Biochemist: The target is a DUF1850 domain-containing protein: MEFCLLAAGATVRLGTMALTLAWTHSIEKIRWEEDYRATPAGVVLLEDRIQGTGAGMEPPSDAKFDGKWWRYNPHVAPLPQVILRRSGMTVGDWQVCIGGANGQTCKPMGDYLPDPKADPVTLTTCP

The starting binder is a nanobody, numbered sequentially along its chain: QVQLVESGGGLAQAGGSLRLSCAASGRTISDLTMAWFRQPPGKEREFVAAGYFLIGFKYYADSVKGRFTISRDNAKNTVYLQMNSLKPEDTAVYYCAAQDLGPLSSPGDYDYWGQGTQVTVSS

Predicted structure:
Amino acid sequence: MEFCLLAAGATVRLGTMALTLAWTHSIEKIRWEEDYRATPAGVVLLEDRIQGTGAGMEPPSDAKFDGKWWRYNPHVAPLPQVILRRSGMTVGDWQVCIGGANGQTCKPMGDYLPDPKADPVTLTTCP
Amino acid sequence: QVQLVESGGGLAQAGGSLRLSCAASGRTISDLTMAWFRQPPGKEREFVAAGYFLIGFKYYADSVKGRFTISRDNAKNTVYLQMNSLKPEDTAVYYCAAQDLGPLSSPGDYDYWGQGTQVTVSS
Repeated sequence: MEFCLLAAGATVRLGTMALTLAWTHSIEKIRWEEDYRATPAGVVLLEDRIQGTGAGMEPPSDAKFDGKWWRYNPHVAPLPQVILRRSGMTVGDWQVCIGGANGQTCKPMGDYLPDPKADPVTLTTCP
Repeated sequence: QVQLVESGGGLAQAGGSLRLSCAASGRTISDLTMAWFRQPPGKEREFVAAGYFLIGFKYYADSVKGRFTISRDNAKNTVYLQMNSLKPEDTAVYYCAAQDLGPLSSPGDYDYWGQGTQVTVSS
């Protein structure tokens, strides 16, 4: 089971069942990361990580801080899809990170798309 | 299409409380990231609070943390902003905003906006 990006009528197969979405939170200017898995039941969010100590943040009660990152494992049922908006007016594009612990490569989402400016983009499991 | 209608604004005394409501239609709020913004007189619109309710994550501007609480009622498809310990500086038009399910972001990423409700806090 692998991930697909759907955008502007195009389907892009990512060739992976695991990826990290990363972006900069516009308010605190800090990095967020979310680990996803493609499964027969849908898209599973495995872990959220938020960099920094953000004074305005109210993380879930089971989040743990390691001195740099808040980390938590959401207890969310598999999602049919994740819809990602790319307005062009924000701090930056979504980063899609693919690969293992030593070899993960992060690229802007636009690099994967036939139309690099497509908005929205849907992350889903490939048929 | 998503439509958002704010209510609950009005006049309050410093130290008092108000609760704003944002009724959503067209989509369930569990499919959206919901936020409150405000525009003080003569100032730019600024972030107040947001909820990524799918996973229970909430964000607050430093100026309102500890005084304001964002919450929801899924049965009514409504998001609330409970505003306690109000200050004259909280005087603004308050806007409800929503975006498709995803990370919290700046005002430019929000696709759906209410028309606003006035909150005035007198000293």

Structural biologist: All the structures and binding effects here are computed, not measured.

Biochemist: Is the nanobody's I55V, K58Y variant going to bind the target worse?

Structural biologist: No, it is predicted to bind about equally. No reliable pose emerges with or without these CDR2 swaps, so there are no contacts to compare. The starting design remains the current lead.

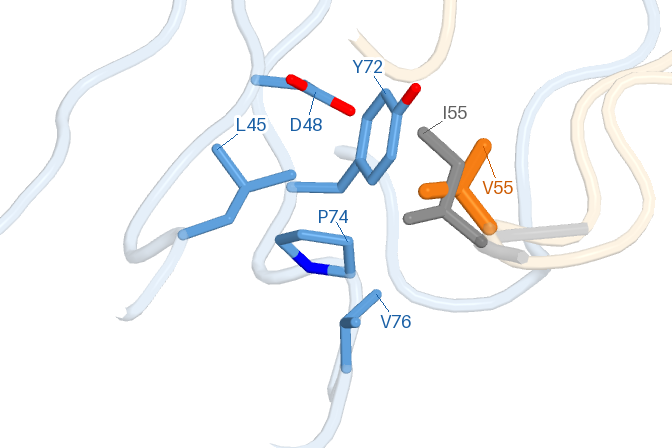
I55V is shown with target D48, Y72 and P74, with the old side chain gray, the new one orange and target residues blue. These views use one predicted model apiece and draw its polar contacts as dashes; only those that persist from model to model count as bonds in the text.

Biochemist: Is the G56R, D100F variant worse at binding than the current lead?

Structural biologist: No, it is predicted to be far better, and becomes the current lead. A well-defined pose now appears. In CDR2, R56 lies against target P60, forms a salt bridge with target D62 and hydrogen-bonds to the target backbone at N73 and P74. In CDR3, F100 rests on target I83. Arginine's reach and charge seem to suit the first site, and a hydrophobic ring the second, though their contributions can't be separated.

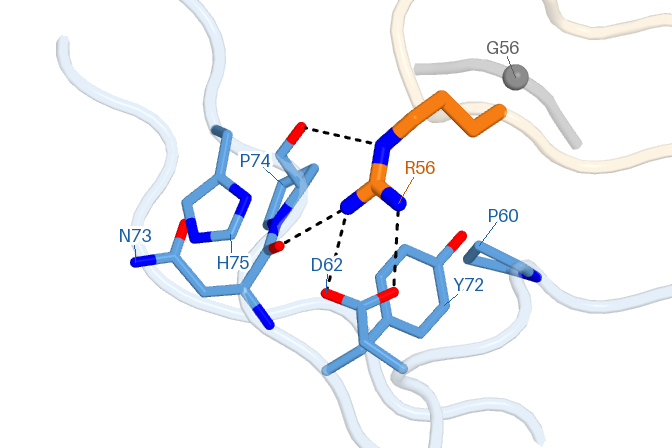
G56R is shown with target P60, D62, N73 and P74.

Biochemist: Does I55W with G108K favor or disfavor binding?

Structural biologist: It strongly disfavors predicted binding. The binder's I55 fits among target W32, D48 and P74, while its G108 only grazes target S87 and M89. The variant has no dependable pose. Tryptophan may be too bulky for that niche, though the lysine could contribute.

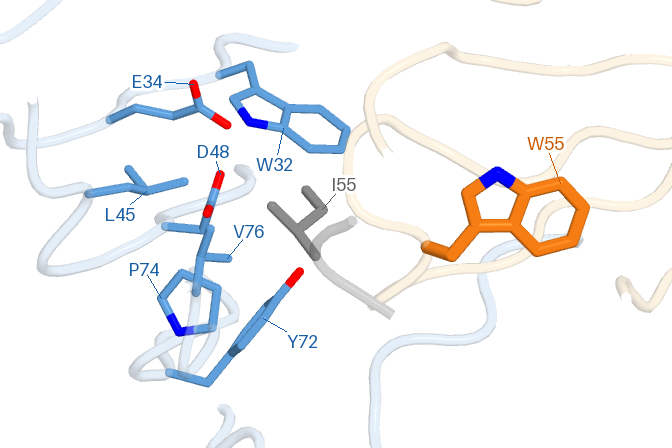
I55W is laid onto the earlier design's pose, with target W32, D48 and P74.

Biochemist: Briefly: I55M plus K58H, and binding?

Structural biologist: Severely impaired in the prediction, with no clear pose. In the current lead, branched I55 fills its niche, and K58 lies against target E58, their backbones hydrogen-bonded. Flexible methionine may fit less snugly, and mostly neutral histidine may suit the acidic neighbor less well.

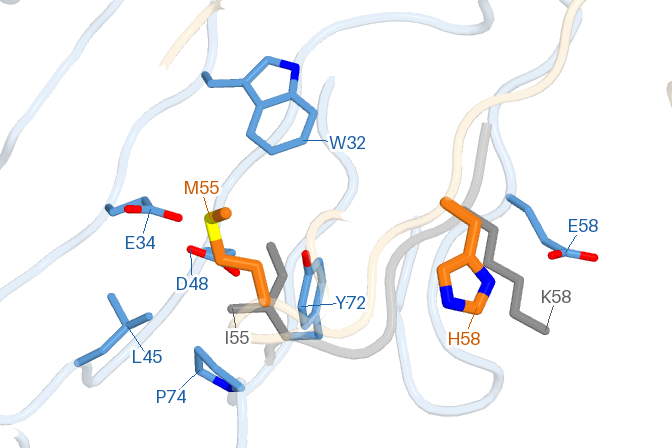
I55M and K58H are shown with target W32, D48, E58 and P74.

Biochemist: F57P, L104H and D109N: good idea or bad idea for binding?

Structural biologist: Bad idea; predicted binding drops sharply and the pose becomes uncertain. The binder's F57 nestles among target W32, I50, M57, E58 and P59, whereas its L104 and D109 only skim the surface. Proline removes that ring and constrains the backbone, making it the likeliest cause.

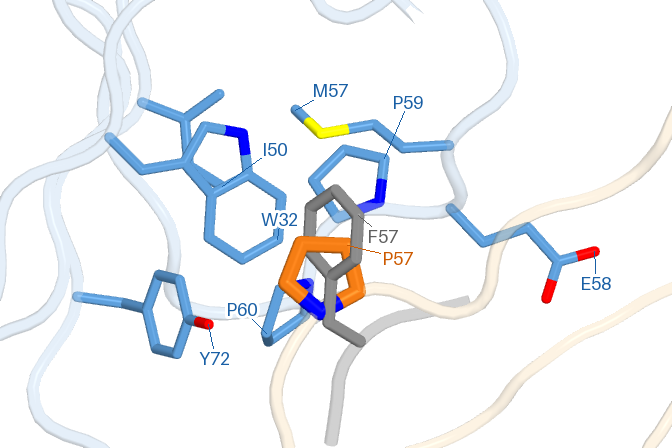
F57P is shown with target W32, I50, M57 and P59.

Biochemist: Pick the word for the R56A, S105Y variant's binding: stronger or weaker?

Structural biologist: Much weaker, as modelled. Alanine loses the arginine's salt bridge to target D62 and its hydrogen bonds. Binder S105 sits against target I27, but the tyrosine merely brushes target S26. Binder I55 also loses its backbone bond to target Y72, suggesting that CDR2 loosens more widely.

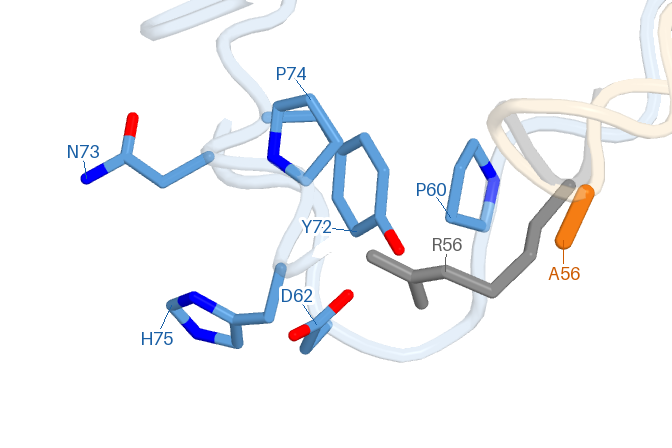
R56A is shown with target P60, D62, N73 and P74.

Biochemist: Is the I55N, D111Y variant going to bind worse?

Structural biologist: Yes, far worse by prediction, and the pose shifts. Polar N55 keeps none of the isoleucine's steady contacts. Binder position 111 trades a salt bridge with target R85 for packing against target I83, R85 and P120. Other contacts rearrange, but the gains apparently can't replace the hydrophobic fit and charge pair.

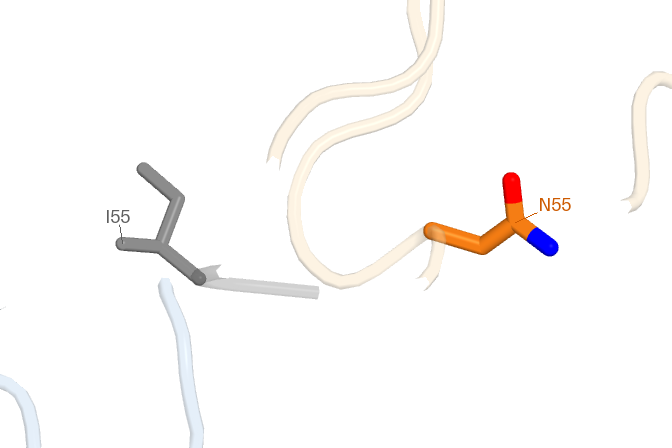
I55N is shown with the old binder laid onto the new pose.

Biochemist: Is the R56D, F100D, L101I variant worse at binding than the current lead?

Structural biologist: Yes, it is predicted to be far worse. Binder D56 loses the salt bridge and brings a like charge toward target D62, while D100 gives up the ring's contact with target I83. Binder residue 101 makes only glancing contact either way, so the aspartates are the likelier causes.

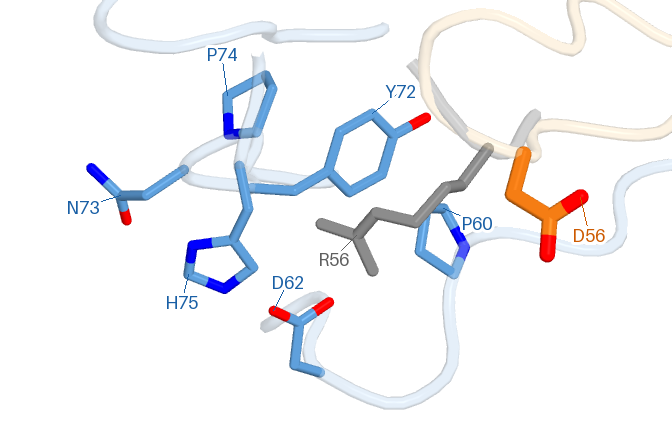
R56D is shown with target P60, D62 and P74.

Biochemist: Does R56Q with K58P favor or disfavor binding?

Structural biologist: It heavily disfavors modelled binding, leaving no trustworthy pose. Glutamine can donate hydrogen bonds but has no charge to pair with target D62. Proline lacks a backbone NH, which could disrupt the binder's backbone pairing with target E58.

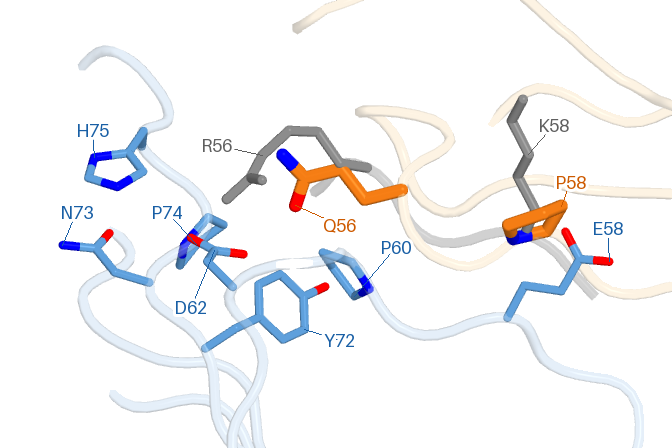
R56Q and K58P are shown with target E58, P60 and D62.

Biochemist: Briefly: K58P plus D111T, and binding?

Structural biologist: Greatly impaired, by prediction. The pose is unresolved even with binder R56 intact. Proline again threatens the backbone bond to target E58, and threonine can't reproduce the aspartate's salt bridge to target R85. Either or both could be responsible.

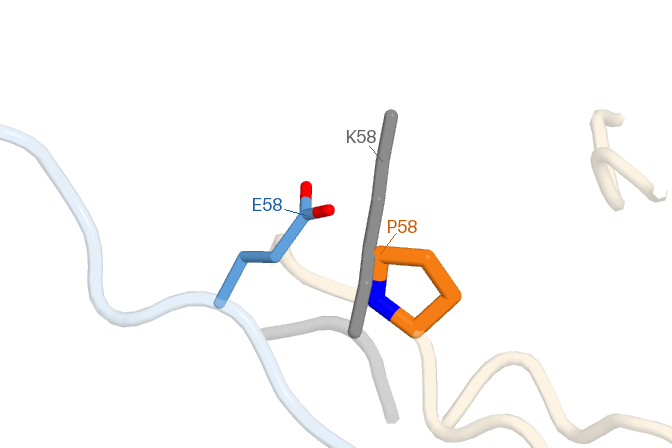
K58P is shown with target E58.

Biochemist: L54F and P103K: good idea or bad idea?

Structural biologist: Bad idea; expected binding drops. Binder L54 lies against target V76 and L79, while phenylalanine only grazes that valine. Binder P103 touches target W32 and makes a backbone bond to target H25; lysine instead reaches target W23 and W94 and pairs with target E34. The new salt bridge apparently doesn't cover the losses.

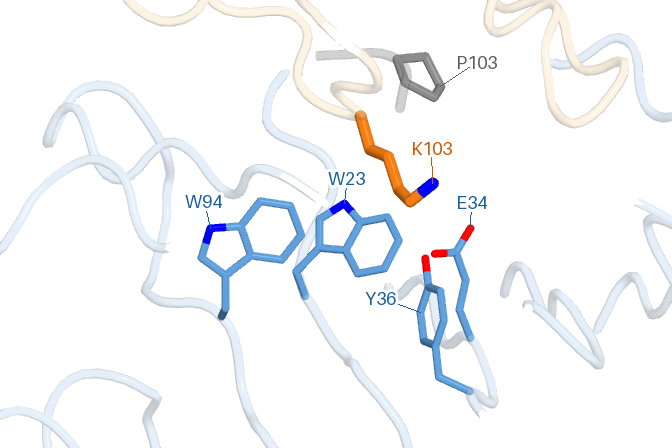
P103K is shown with target W23, E34 and W94, with the old binder laid onto the new pose.

Biochemist: Stronger or weaker binding for the Y59I, S105R variant?

Structural biologist: Neither; the prediction is about equal, so the current lead stays. Binder I59 keeps the tyrosine's contact with target H25 but loses target G56, M57 and the hydrogen bond to target E28. Binder R105 only brushes target I27, where serine sits closely. Gains elsewhere, including binder Y52 against target W32, may compensate.

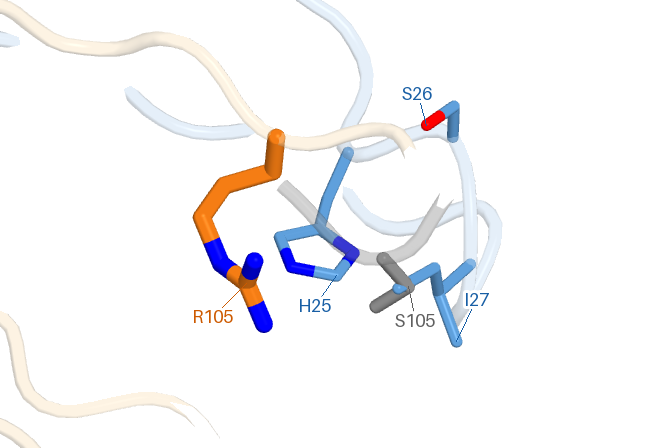
S105R is shown with target H25, S26 and I27, with the old binder laid onto the new pose.

Biochemist: Is the R56I, Y59I, L104H variant going to bind worse?

Structural biologist: Yes, far worse in the model. Binder I56 scarcely reaches target P60 and loses the arginine's polar bonds. Binder I59 now lies against target H25 and W32, and H104 settles onto target T90. Since Y59I is tolerated in the previous variant, losing the arginine is my main suspect.

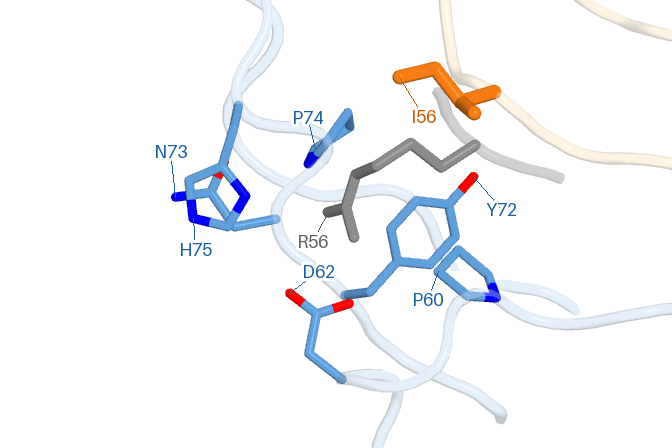
R56I is shown with target P60, D62, N73 and P74.

Biochemist: Is the Q99N, L101Y, S106R variant worse at binding than the current lead?

Structural biologist: No, it is predicted to be better, and all three swaps carry forward. Where binder L101 only skims target L84, tyrosine hydrogen-bonds to target E34, lies against target W94 and pairs its backbone with target I83 and R85. Binder N99 meets target R85, where glutamine has no steady partner, and R106 rests on target M89, replacing serine's faint contacts. The tyrosine plausibly anchors CDR3, though its effect isn't isolated.

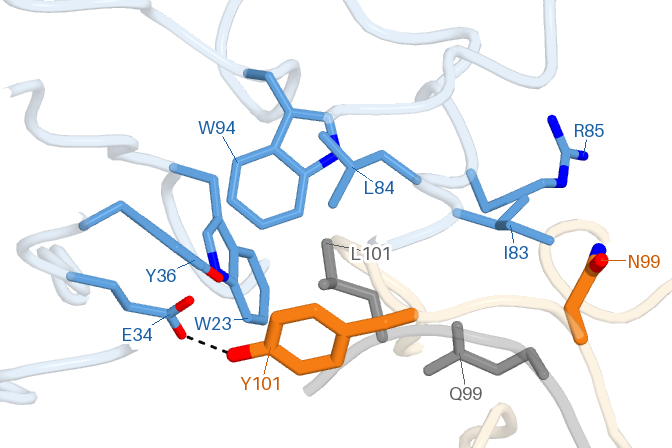
L101Y and Q99N are shown with target E34, I83, R85 and W94.

Biochemist: Does Y52W with Y59L favor or disfavor binding?

Structural biologist: It favors predicted binding, and this variant becomes the current lead. Binder W52 keeps the tyrosine's contact with target W32, using a larger ring. Binder L59 gives up the hydrogen bond to target E28 but stays against target G56 and M57. CDR2 may seat better overall: its L54 gains target L79, its I55 regains target P74, and its K58 forms a salt bridge with target E58.

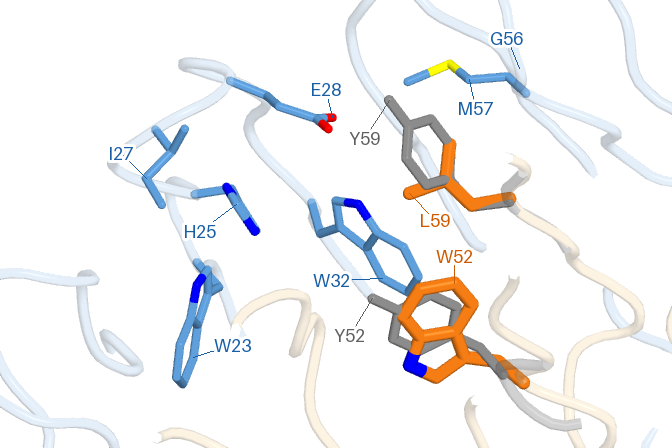
Y59L and Y52W are shown with target E28, W32, G56 and M57.

Biochemist: Briefly: F57Y, P103Q and R106K, and binding?

Structural biologist: Impaired, as computed. Binder Y57 keeps the phenylalanine's partners, though its hydroxyl may suit that largely nonpolar site poorly. Binder P103 now touches target W23, W32 and W94, and glutamine loses the last. Binder R106, now against target I27, gives way to a lysine with no steady contact. The salt bridge to target E58 also disappears, so several losses may add up.

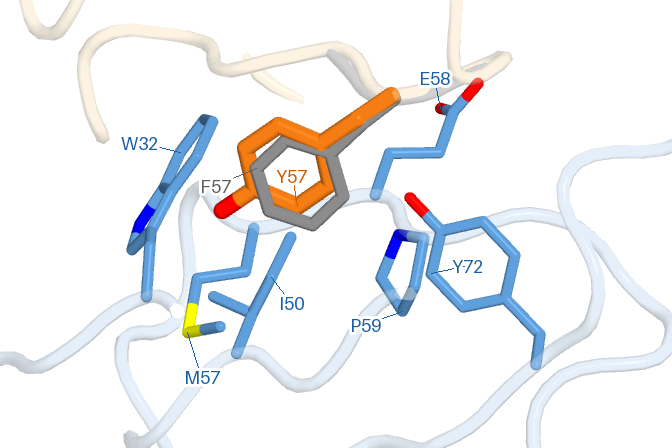
F57Y is shown with target W32, I50, M57 and P59.

Biochemist: W52R, I55V and R56D: good idea or bad idea?

Structural biologist: Bad idea; predicted binding falls steeply. Binder position 52 exchanges packing on target W32 for a salt bridge with target E34. The smaller V55 keeps target P74 but loses target W32 and D48, and D56 forfeits the arginine's polar network. Stripping contacts from target W32 probably compounds that loss.

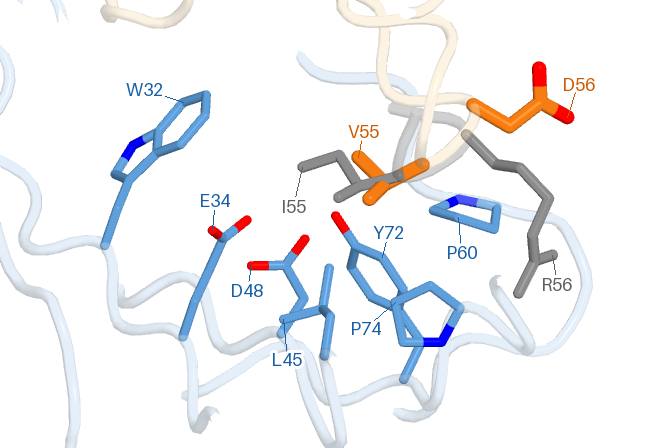
I55V and R56D are shown with target W32, D48, P60 and P74.

Biochemist: Stronger or weaker binding for the N99L, D109S variant?

Structural biologist: Weaker, by prediction. Binder L99 touches target R85 as asparagine does, but S109 loses the aspartate's backbone bond to it. Binder Y101, P103 and L104 also lose packing against target W94, W32 and R85 respectively, suggesting that the replaced residues help shape CDR3.

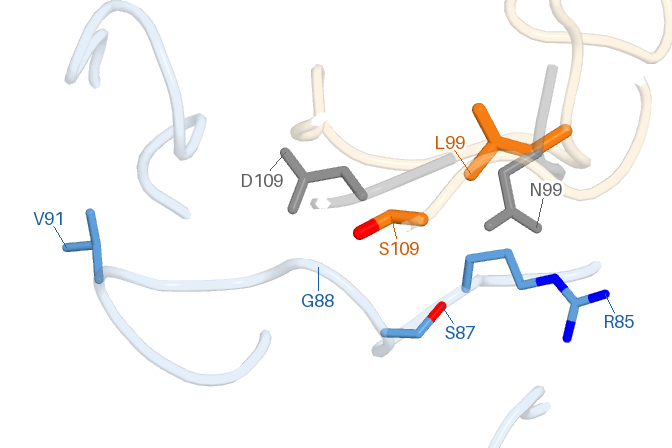
D109S and N99L are shown with target R85, S87 and G88.

Biochemist: Which design comes out best overall?

Structural biologist: The one carrying Y52W, G56R, Y59L, Q99N, D100F, L101Y and S106R. It has a confidently modelled interface and is predicted to bind far better than the start.

Its sequence is: QVQLVESGGGLAQAGGSLRLSCAASGRTISDLTMAWFRQPPGKEREFVAAGWFLIRFKLYADSVKGRFTISRDNAKNTVYLQMNSLKPEDTAVYYCAANFYGPLSRPGDYDYWGQGTQVTVSS

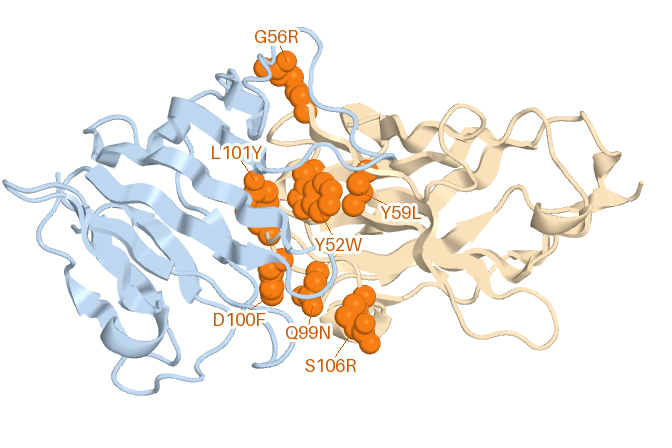
The whole final complex shows the target in pale blue, the binder in pale orange and side chains that differ from the start as orange spheres.

Biochemist: So what does this target want from a binder?

Structural biologist: The predictions favor a grip shared between CDR2 and CDR3, though the swaps come in groups, so individual roles are inferred. In CDR2, they favor arginine at 56 to reach target D62 and the nearby backbone, and hydrophobic W52, I55 and F57 around target W32. Leucines at 54 and 59 add packing, while K58 pairs with target E58 through both backbone and charge.

In CDR3, they favor aromatics: F100 against target I83, and Y101 bonding to target E34 and the backbone at target I83 and R85. Compact P103 fits among the target's tryptophans, with N99 and D109 beside target R85.

Variants fare worse in the predictions when they replace binder R56, put proline at 57 or 58, put tryptophan, methionine or asparagine at 55, or remove the acid at 109 or 111. The predictions also argue against trading established hydrophobic packing for a new salt bridge to target E34.